# Designing a minibinder for an Asgard UPF0235 protein

The target is the UPF0235 protein BAJATHORv1_20067, from the Asgard group.

Target sequence: MTEEAAWDSESGTFLRVVVKPKSRERELIADIEQSWVVINLKSAARGGKANTELVKRVSKLFGLSTSEVLLVKGQRSREKIIQIYGLTAKEVMITLKASHKQ

Starting minibinder: SSAGLEEALRIAKRAYENGMTLGAIDRLESIVARNMADDDPVASLLRRQLRSARKNIRDPEKTRGNAKSLIMELKYALANQ

Co-folded model of the target and the binder:
């Protein structure tokens, strides 16, 4: 079990996220913690709309299609794991940090 | 060198404001190749954005997103020199 927010896989990177639904914050990245990234979403958690928004906004952040970002765990939980294809964990974390610093 | 990356940032900002062109992409690719190590993860991220911009050159909304990401990544690189 990893204690990092992002870790490599054969085809990309897993990223542990904690979602804040119904957020009024425009910025996607709320905070970068040791073991997870906190993400602001406008959608309510119910009905899968938050999951759709998460995939869409993360794919845009990384310049990927939505088919290259997969919600692999936590479909019904604020704590989720997503897979980001074609990027290393180091690349993922650099992008998150760059976005969070503006 | 920081001078090269500063030029790249200027090109990316212009592309964001005025539209991405193949000439801008080519120039940015050249600057990255000349100024960054091949295995630099920021260079890898920049090249990814440039490949996406080239693939989507006829889609202004996507290439504007690419330009925004290039600006963000170049600022990060300059701040961490």
């Amino acid at each position: 079990m990893t204690e990092e927010a992002a870790w490599d896989s054969e085809s990309g990177t897993f990223l542990r996220v904690v979602v804040k639904p119904k957020s009024r914050e425009r910025e996607l990245i709320a905070d970068i913690e040791q073991s997870w990234v906190v993400i602001n979403l406008k959608s309510a958690a119910r009905g899968g709309k938050a999951n759709t928004e998460l995939v869409k906004r993360v794919s845009k952040l990384f310049g990927l299609s939505t088919s290259e970002v997969l919600l692999v765990k936590g479909q019904r939980s604020r704590e989720k794991i997503i897979q980001i294809y074609g990027l290393t964990a180091k690349e993922v974390m650099i992008t998150l940090k760059a976005s969070h610093k503006q | 060198s920081s001078a090269g990356l500063e030029e790249a940032l200027r090109i990316a900002k212009r592309a964001y404001e005025n539209g991405m062109t193949l000439g801008a992409i080519d120039r940015l690719e050249s600057i990255v190749a000349r100024n960054m190590a091949d295995d630099d993860p920021v260079a890898s991220l920049l090249r990814r954005q440039l490949r996406s911009a080239r693939k989507n050159i006829r889609d202004p909304e996507k290439t504007r997103g690419n330009a925004k990401s290039l600006i963000m990544e170049l600022k990060y690189a300059l701040a961490n020199q």

All structures and binding outcomes described here are computed predictions, not measurements.

1. Should Val42Gln/Gln49His be avoided? Both substitutions lie in helix 3 of the starting binder, which has no reliable pose on the target. No, the pair boosts predicted binding. Gln42 rests against the target's Ile94 and His49 against its Phe62, plausibly anchoring the helix on two hydrophobic side chains. This mutant becomes the parent, the design on which further substitutions are made.

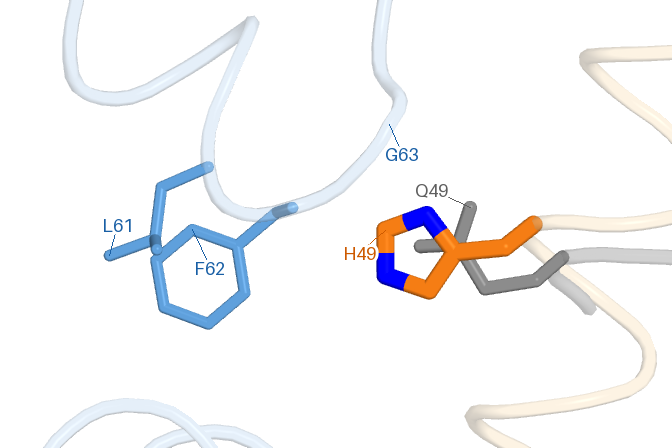
Gln49His near the target's Leu61, Phe62 and Gly63, with the old side chain gray, the new one orange and target residues blue. Here and below, any dashes link polar atoms that lie close in one sampled model; the description keeps to bonds found in a majority of the models.

2. Does Met72Lys/Glu73Leu lose affinity for the target? In helix 4, Met72 touches the target's Leu61, Ala98, Ser99 and Gln102, while Glu73 hydrogen-bonds to its Thr95. No, it gains predicted affinity and becomes the parent. Lys72 forms a salt bridge with the target's Glu27, Leu73 only grazes the surface, and His49 gains a hydrogen bond to the target's Leu61 backbone. These new polar contacts may outweigh those lost.

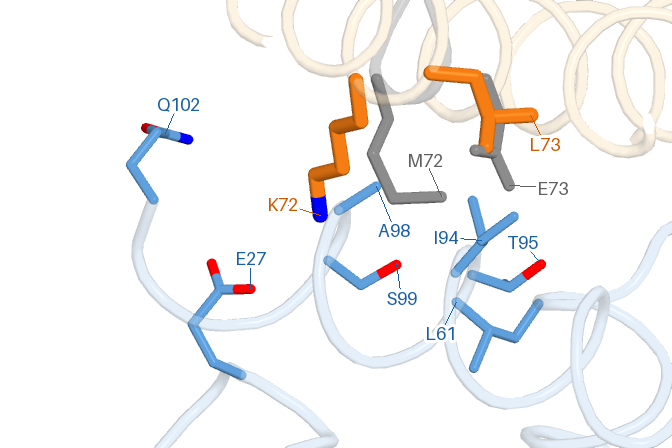
Met72Lys/Glu73Leu with the target's Glu27, Thr95, Ala98 and Ser99.

3. Does binding get worse or better with Arg48Ser/Leu73Ala? Arg48, in helix 3, lies against the target's Leu64 and Leu87 and hydrogen-bonds to its Gly86 backbone; Leu73 makes only glancing contact. Much worse, the prediction says, with no dependable pose left. Serine lacks arginine's reach, which is the likelier cause, though both substitutions could contribute.

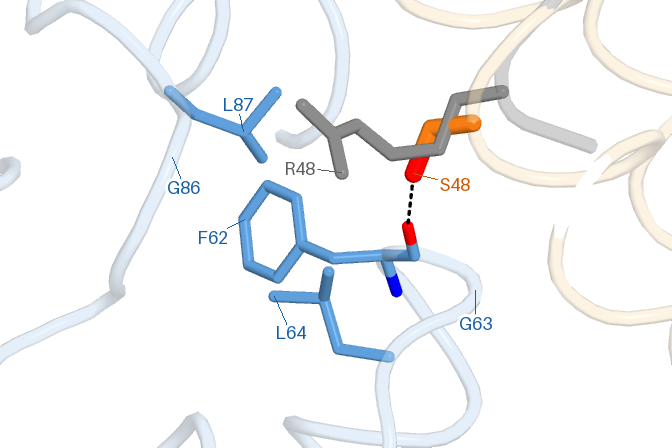
Arg48Ser with the target's Leu64, Gly86 and Leu87.

4. How does Asn66Ser/Ser69Ala affect the bound state? In helix 4, Asn66 has no lasting target contact, and Ser69 brushes the target's Lys60 and Leu61. Its predicted stability is essentially unaltered, so the parent stays. Neither new residue engages the target, and the old ones probably offered little. His49's contacts and Arg48's packing on the target's Leu64 also disappear, at no apparent cost.

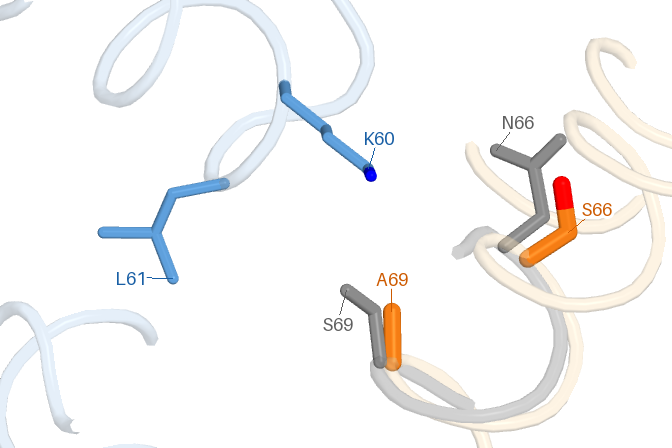
Asn66Ser/Ser69Ala near the target's Lys60 and Leu61.

5. Should His49Glu/Ser52Leu be avoided? His49 meets the target's Leu61 backbone and Phe62, while Ser52, also in helix 3, skims its Gly63. Not necessarily; the pair is predicted to be neutral, and the parent is kept. Glu49 makes no stable contact, Leu52 remains marginal, and Lys72 loses its salt bridge. Arg48 lets go of the target's Leu64 and Gly86 but hydrogen-bonds to its Phe62 backbone, perhaps compensating.

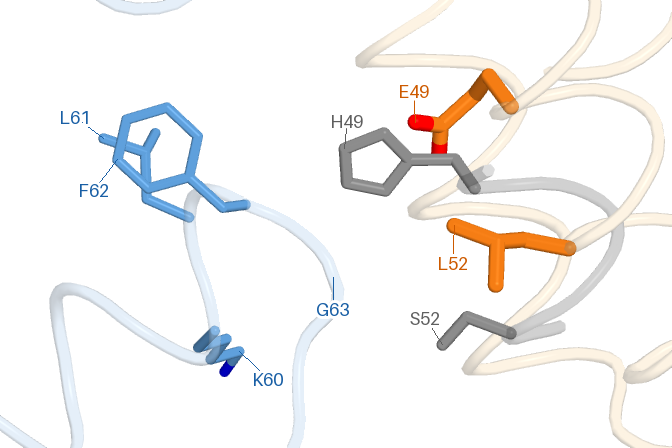
His49Glu/Ser52Leu beside the target's Leu61, Phe62 and Gly63.

6. Does Arg48Glu lose affinity? It reverses the charge of the residue spanning the target's Leu64, Gly86 and Leu87. Yes, predicted affinity falls steeply, and no convincing pose remains. This single substitution shows that position 48 matters in its own right. Glutamate is shorter and cannot donate a hydrogen bond to a backbone carbonyl, which probably explains the loss.

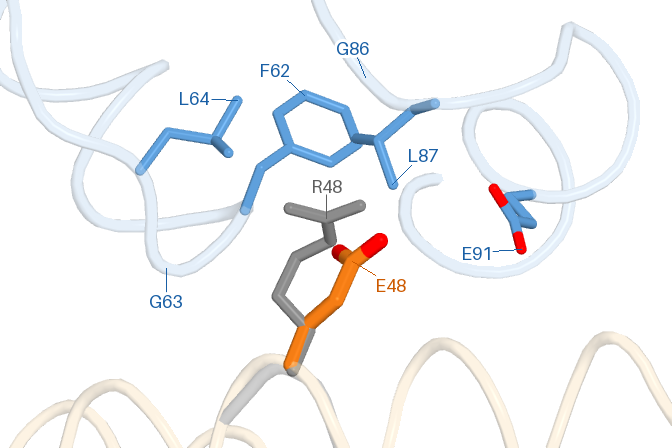
Arg48Glu laid onto the parent's pose, with the target's Leu64, Gly86, Leu87 and Glu91.

7. Is binding worse or better with Pro41His/Arg48Tyr/Leu73Arg? Pro41, in helix 3, sits against the target's Lys90 and Ile94, Arg48 holds its Gly86 backbone, and Leu73 is peripheral. Far worse, most likely, as the model finds no settled pose. A rigid tyrosine may be unable to mimic arginine's flexible reach, but three simultaneous substitutions leave the cause open.

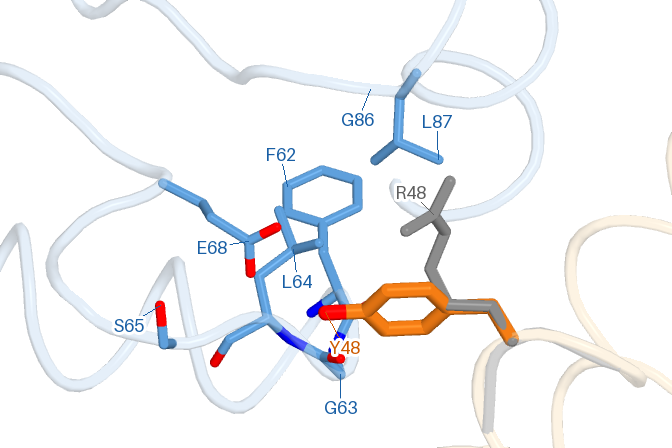
Arg48Tyr laid onto the parent's pose, with the target's Leu64, Gly86 and Leu87.

8. What does Leu45Asp/Ser52Arg do to the bound state? Leu45, in helix 3, nestles against the target's Glu91 and Ile94, while Ser52 hardly reaches its Gly63. The modelled bound state is severely destabilised, with no reliable pose. Aspartate would remove hydrophobic packing and put a negative charge beside the target's Glu91, although Arg52 may share the blame.

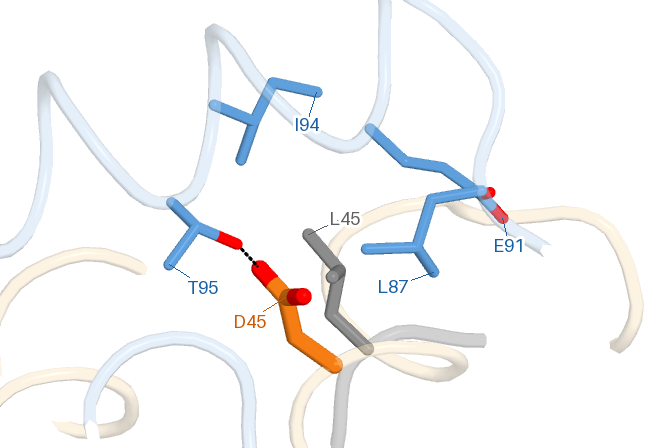
Leu45Asp with the target's Leu87, Glu91 and Ile94.

9. Should Gln42Asn/Leu45Asp be avoided? Both original residues lean on the target's Ile94, and Leu45 also touches its Glu91. Yes, predicted binding drops sharply, and the pose is again uncertain. Asp45 is common to this mutant and the previous one, strengthening the inference that the site dislikes a short, acidic side chain.

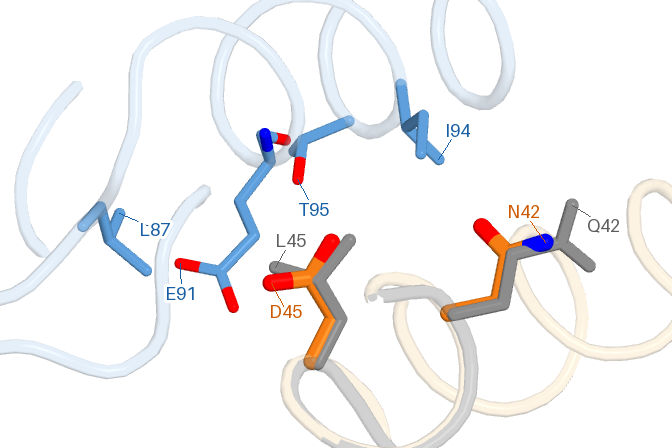
Gln42Asn/Leu45Asp laid onto the parent's pose, with the target's Glu91 and Ile94.

10. Does His49Glu/Lys72Met lose affinity? His49 contacts the target's Leu61 and Phe62, and Lys72 its Glu27 and Ser99. Yes, much of the predicted affinity is lost, along with any clear pose. Glu49 was tolerated in mutant 5, so suspicion falls on Met72, or on weakening both helices' contacts at once.

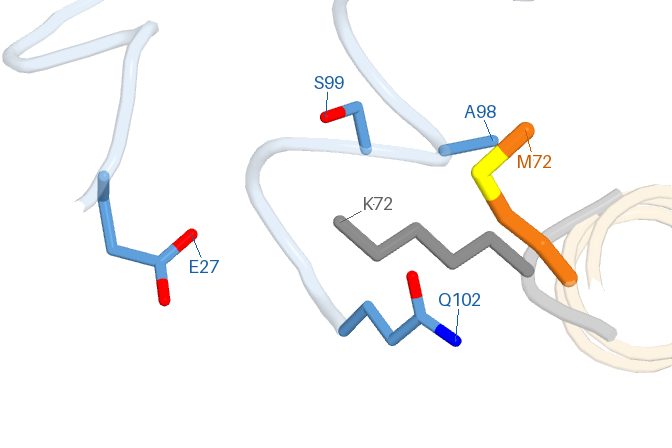
Lys72Met with the target's Glu27, Ala98 and Ser99.

11. Can you tell whether binding gets worse or better with Ser69Met? The serine only just reaches the target's Lys60 and Leu61. Much better, by prediction, and this mutant becomes the parent. Met69 packs against the target's Leu61. Its long, nonpolar side chain probably bridges a gap that serine and alanine leave open.

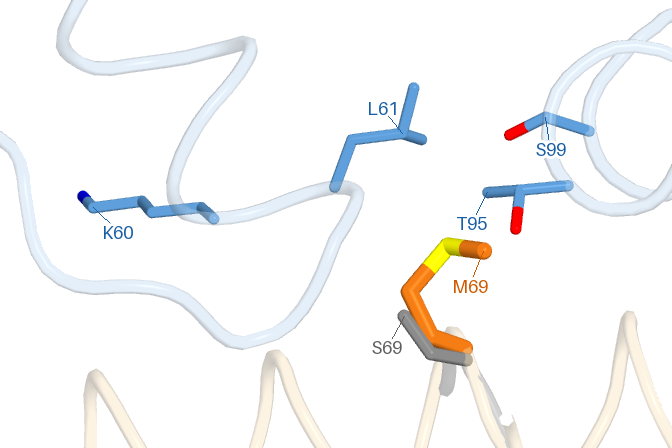
Ser69Met with the target's Lys60, Leu61 and Thr95.

12. How would you characterise the impact of Asn66Ser/Lys72Met on the bound state? Asn66 holds no steady contact, while Lys72 pairs with the target's Glu27 and touches its Ser99. The computed bound state is strongly destabilised. Met72 lies against the target's Ala98, Ser99 and Gln102 but cannot form a salt bridge. Mutant 4 tolerated Ser66 and the same contact losses at Arg48 and His49 that occur here, so losing lysine is the likelier cause.

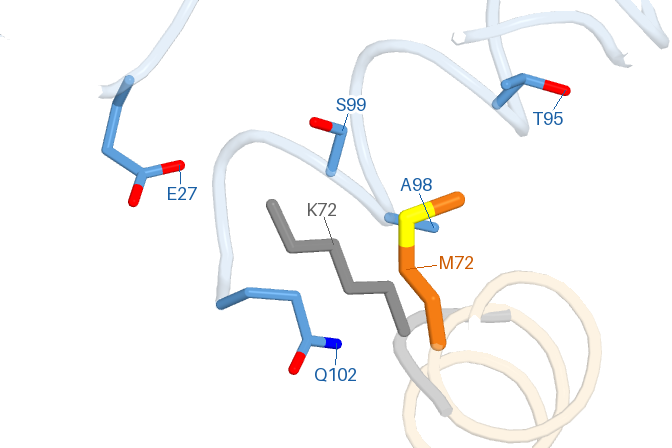
Lys72Met beside the target's Glu27, Ala98, Ser99 and Gln102.

13. Should Tyr76Met be avoided? Tyr76, in helix 4, covers the target's Ile94, Lys97 and Ala98. Yes, predicted binding drops. Met76 keeps the latter two contacts but misses Ile94, suggesting that the ring's breadth matters. New contacts elsewhere, including a salt bridge from the binder's Lys68 to the target's Glu27, do not make up the difference.

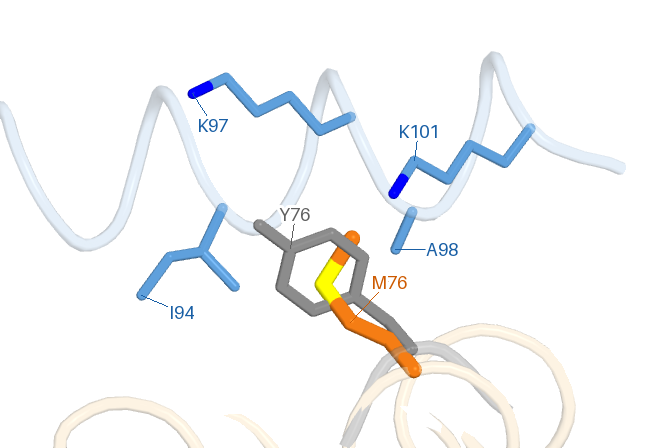
Tyr76Met with the target's Ile94, Lys97 and Ala98.

14. Does Pro41Asp/Gln42Val/His49Trp lose affinity? Pro41 touches the target's Lys90 and Ile94, Gln42 its Ile94, and His49 its Leu61 backbone and Phe62. No, it gains predicted affinity and becomes the parent. Asp41 and Val42 preserve their predecessors' packing, though Asp41 sits near the like-charged target Glu91. Trp49 spreads over the target's Phe62 and Gly63; its larger ring may help, but its share cannot be separated. Meanwhile, Met69 shifts from the target's Leu61 to Thr95, Lys72 trades its salt bridge for packing on the target's Ala98, and Arg48 leaves the target's Leu64.

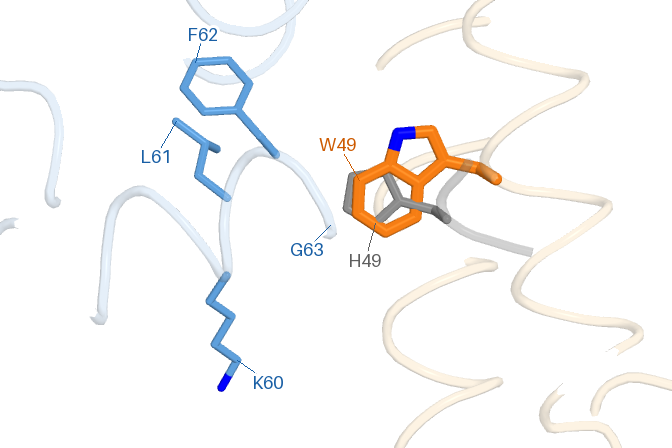
His49Trp with the target's Leu61, Phe62 and Gly63.

15. Does binding get worse or better with Asp41Glu? Asp41 rests on the target's Lys90 and Ile94, close to its Glu91. Neither, according to the prediction, so the parent stays. Glu41 touches all three, suggesting that this spot accommodates either length of acidic side chain.

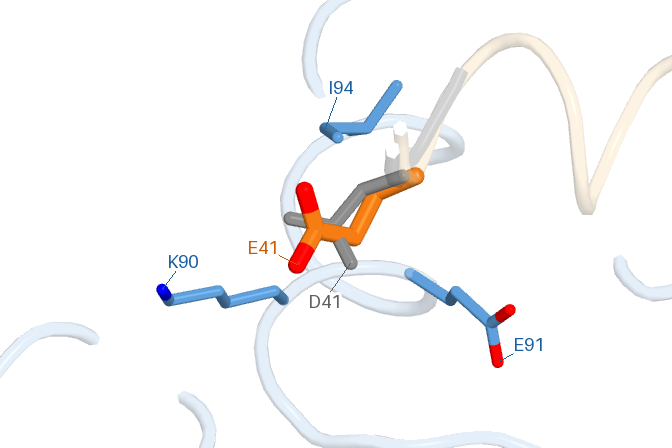
Asp41Glu with the target's Lys90, Glu91 and Ile94.

16. How does the bound state respond to Lys72Gln/Tyr76Glu? Lys72 lies along the target's Ala98 and Ser99, and Tyr76 across its Ile94, Lys97 and Ala98. It is greatly destabilised in the model. Gln72 retains only the Ala98 contact, while Glu76 gives up the ring's packing for a salt bridge with the target's Lys101. An exposed charge pair seems a poor exchange for so much packed surface.

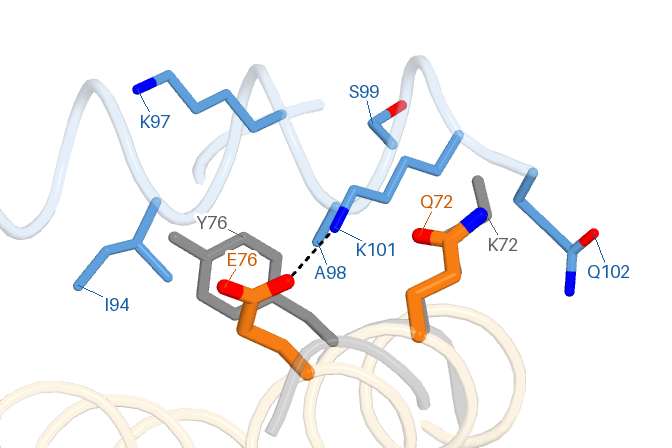
Lys72Gln/Tyr76Glu with the target's Ile94, Ala98, Ser99 and Lys101.

17. Should Leu45Phe/Lys72Pro be avoided? Leu45 fits against the target's Glu91 and Ile94, and Lys72 against its Ala98 and Ser99. Yes, predicted binding collapses, leaving no trustworthy pose. Proline may kink helix 4 and phenylalanine may crowd the interface; either could be responsible.

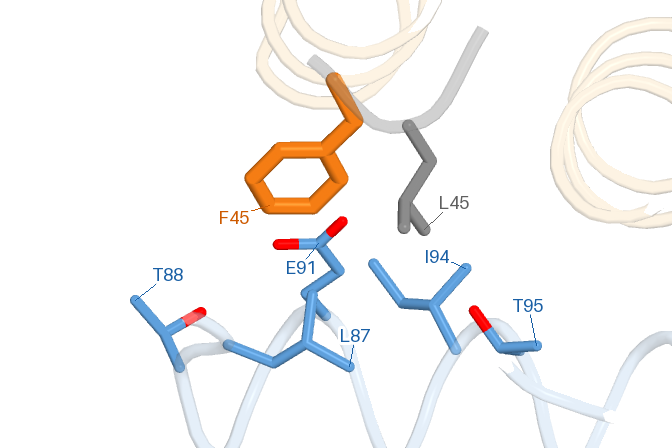
Leu45Phe with the target's Leu87, Glu91 and Ile94.

18. Does Met69Glu/Lys72Gln/Leu73Ile lose affinity? Met69 rests on the target's Thr95, Lys72 touches its Ala98 and Ser99, and Leu73 grazes its Ile94 and Ala98. Yes, the predicted loss is large. All three new residues make only faint contact. Helix 4 appears to lose much of its grip, though no single substitution can be blamed.

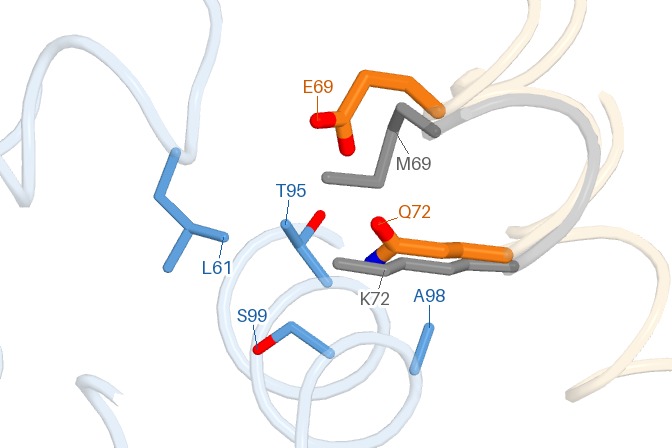
Met69Glu/Lys72Gln with the target's Leu61, Thr95, Ala98 and Ser99.

19. Is binding worse or better with Tyr76Val? The tyrosine spans the target's Ile94, Lys97 and Ala98. Worse, most likely, and the parent is retained. Val76 reaches only Ala98. As with methionine, hydrophobic character seems insufficient without the ring's coverage.

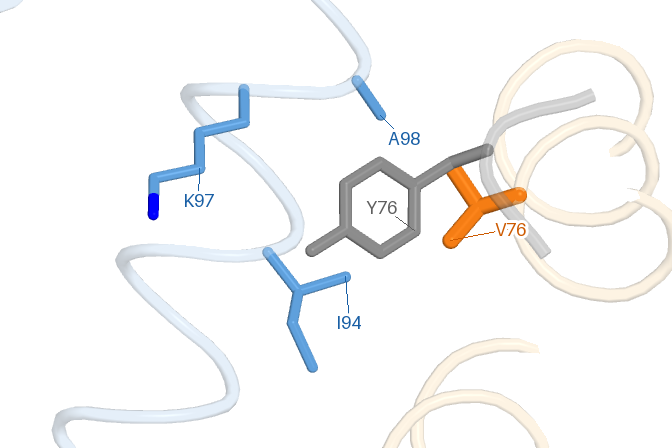
Tyr76Val with the target's Ile94, Lys97 and Ala98.

The best design is mutant 14, which has a well-defined modelled interface and is predicted to bind far better than the starting binder.

Final sequence: SSAGLEEALRIAKRAYENGMTLGAIDRLESIVARNMADDDDVASLLRRWLRSARKNIRDPEKTRGNAKMLIKLLKYALANQ

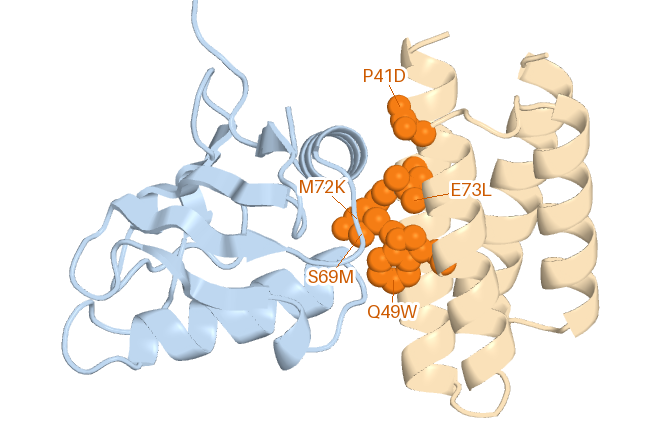
The final complex, with the target pale blue, the binder pale orange and side chains that differ from the start as orange spheres.

For this target, the predictions favor two binder helices packed around its Glu91, Ile94 and Ala98. On helix 3, they favor Arg48 reaching the target's Gly86 backbone and Leu87, with Leu45 against its Glu91 and Ile94. Ser44 adds a hydrogen bond to the target's Glu91, though it was never varied. Position 41 accepts either acid, and Val42 and Trp49 suit the target's Ile94 and Phe62, respectively, without proven individual benefit.

On helix 4, they favor a long, nonpolar methionine at 69, a broad tyrosine ring at 76, and lysine at 72. Every mutant that removed this lysine fared much worse, always alongside other substitutions, although its salt bridge appears dispensable. The predictions argue against acids at 45 or 48, smaller side chains at 76, and sacrificing packing for a surface salt bridge.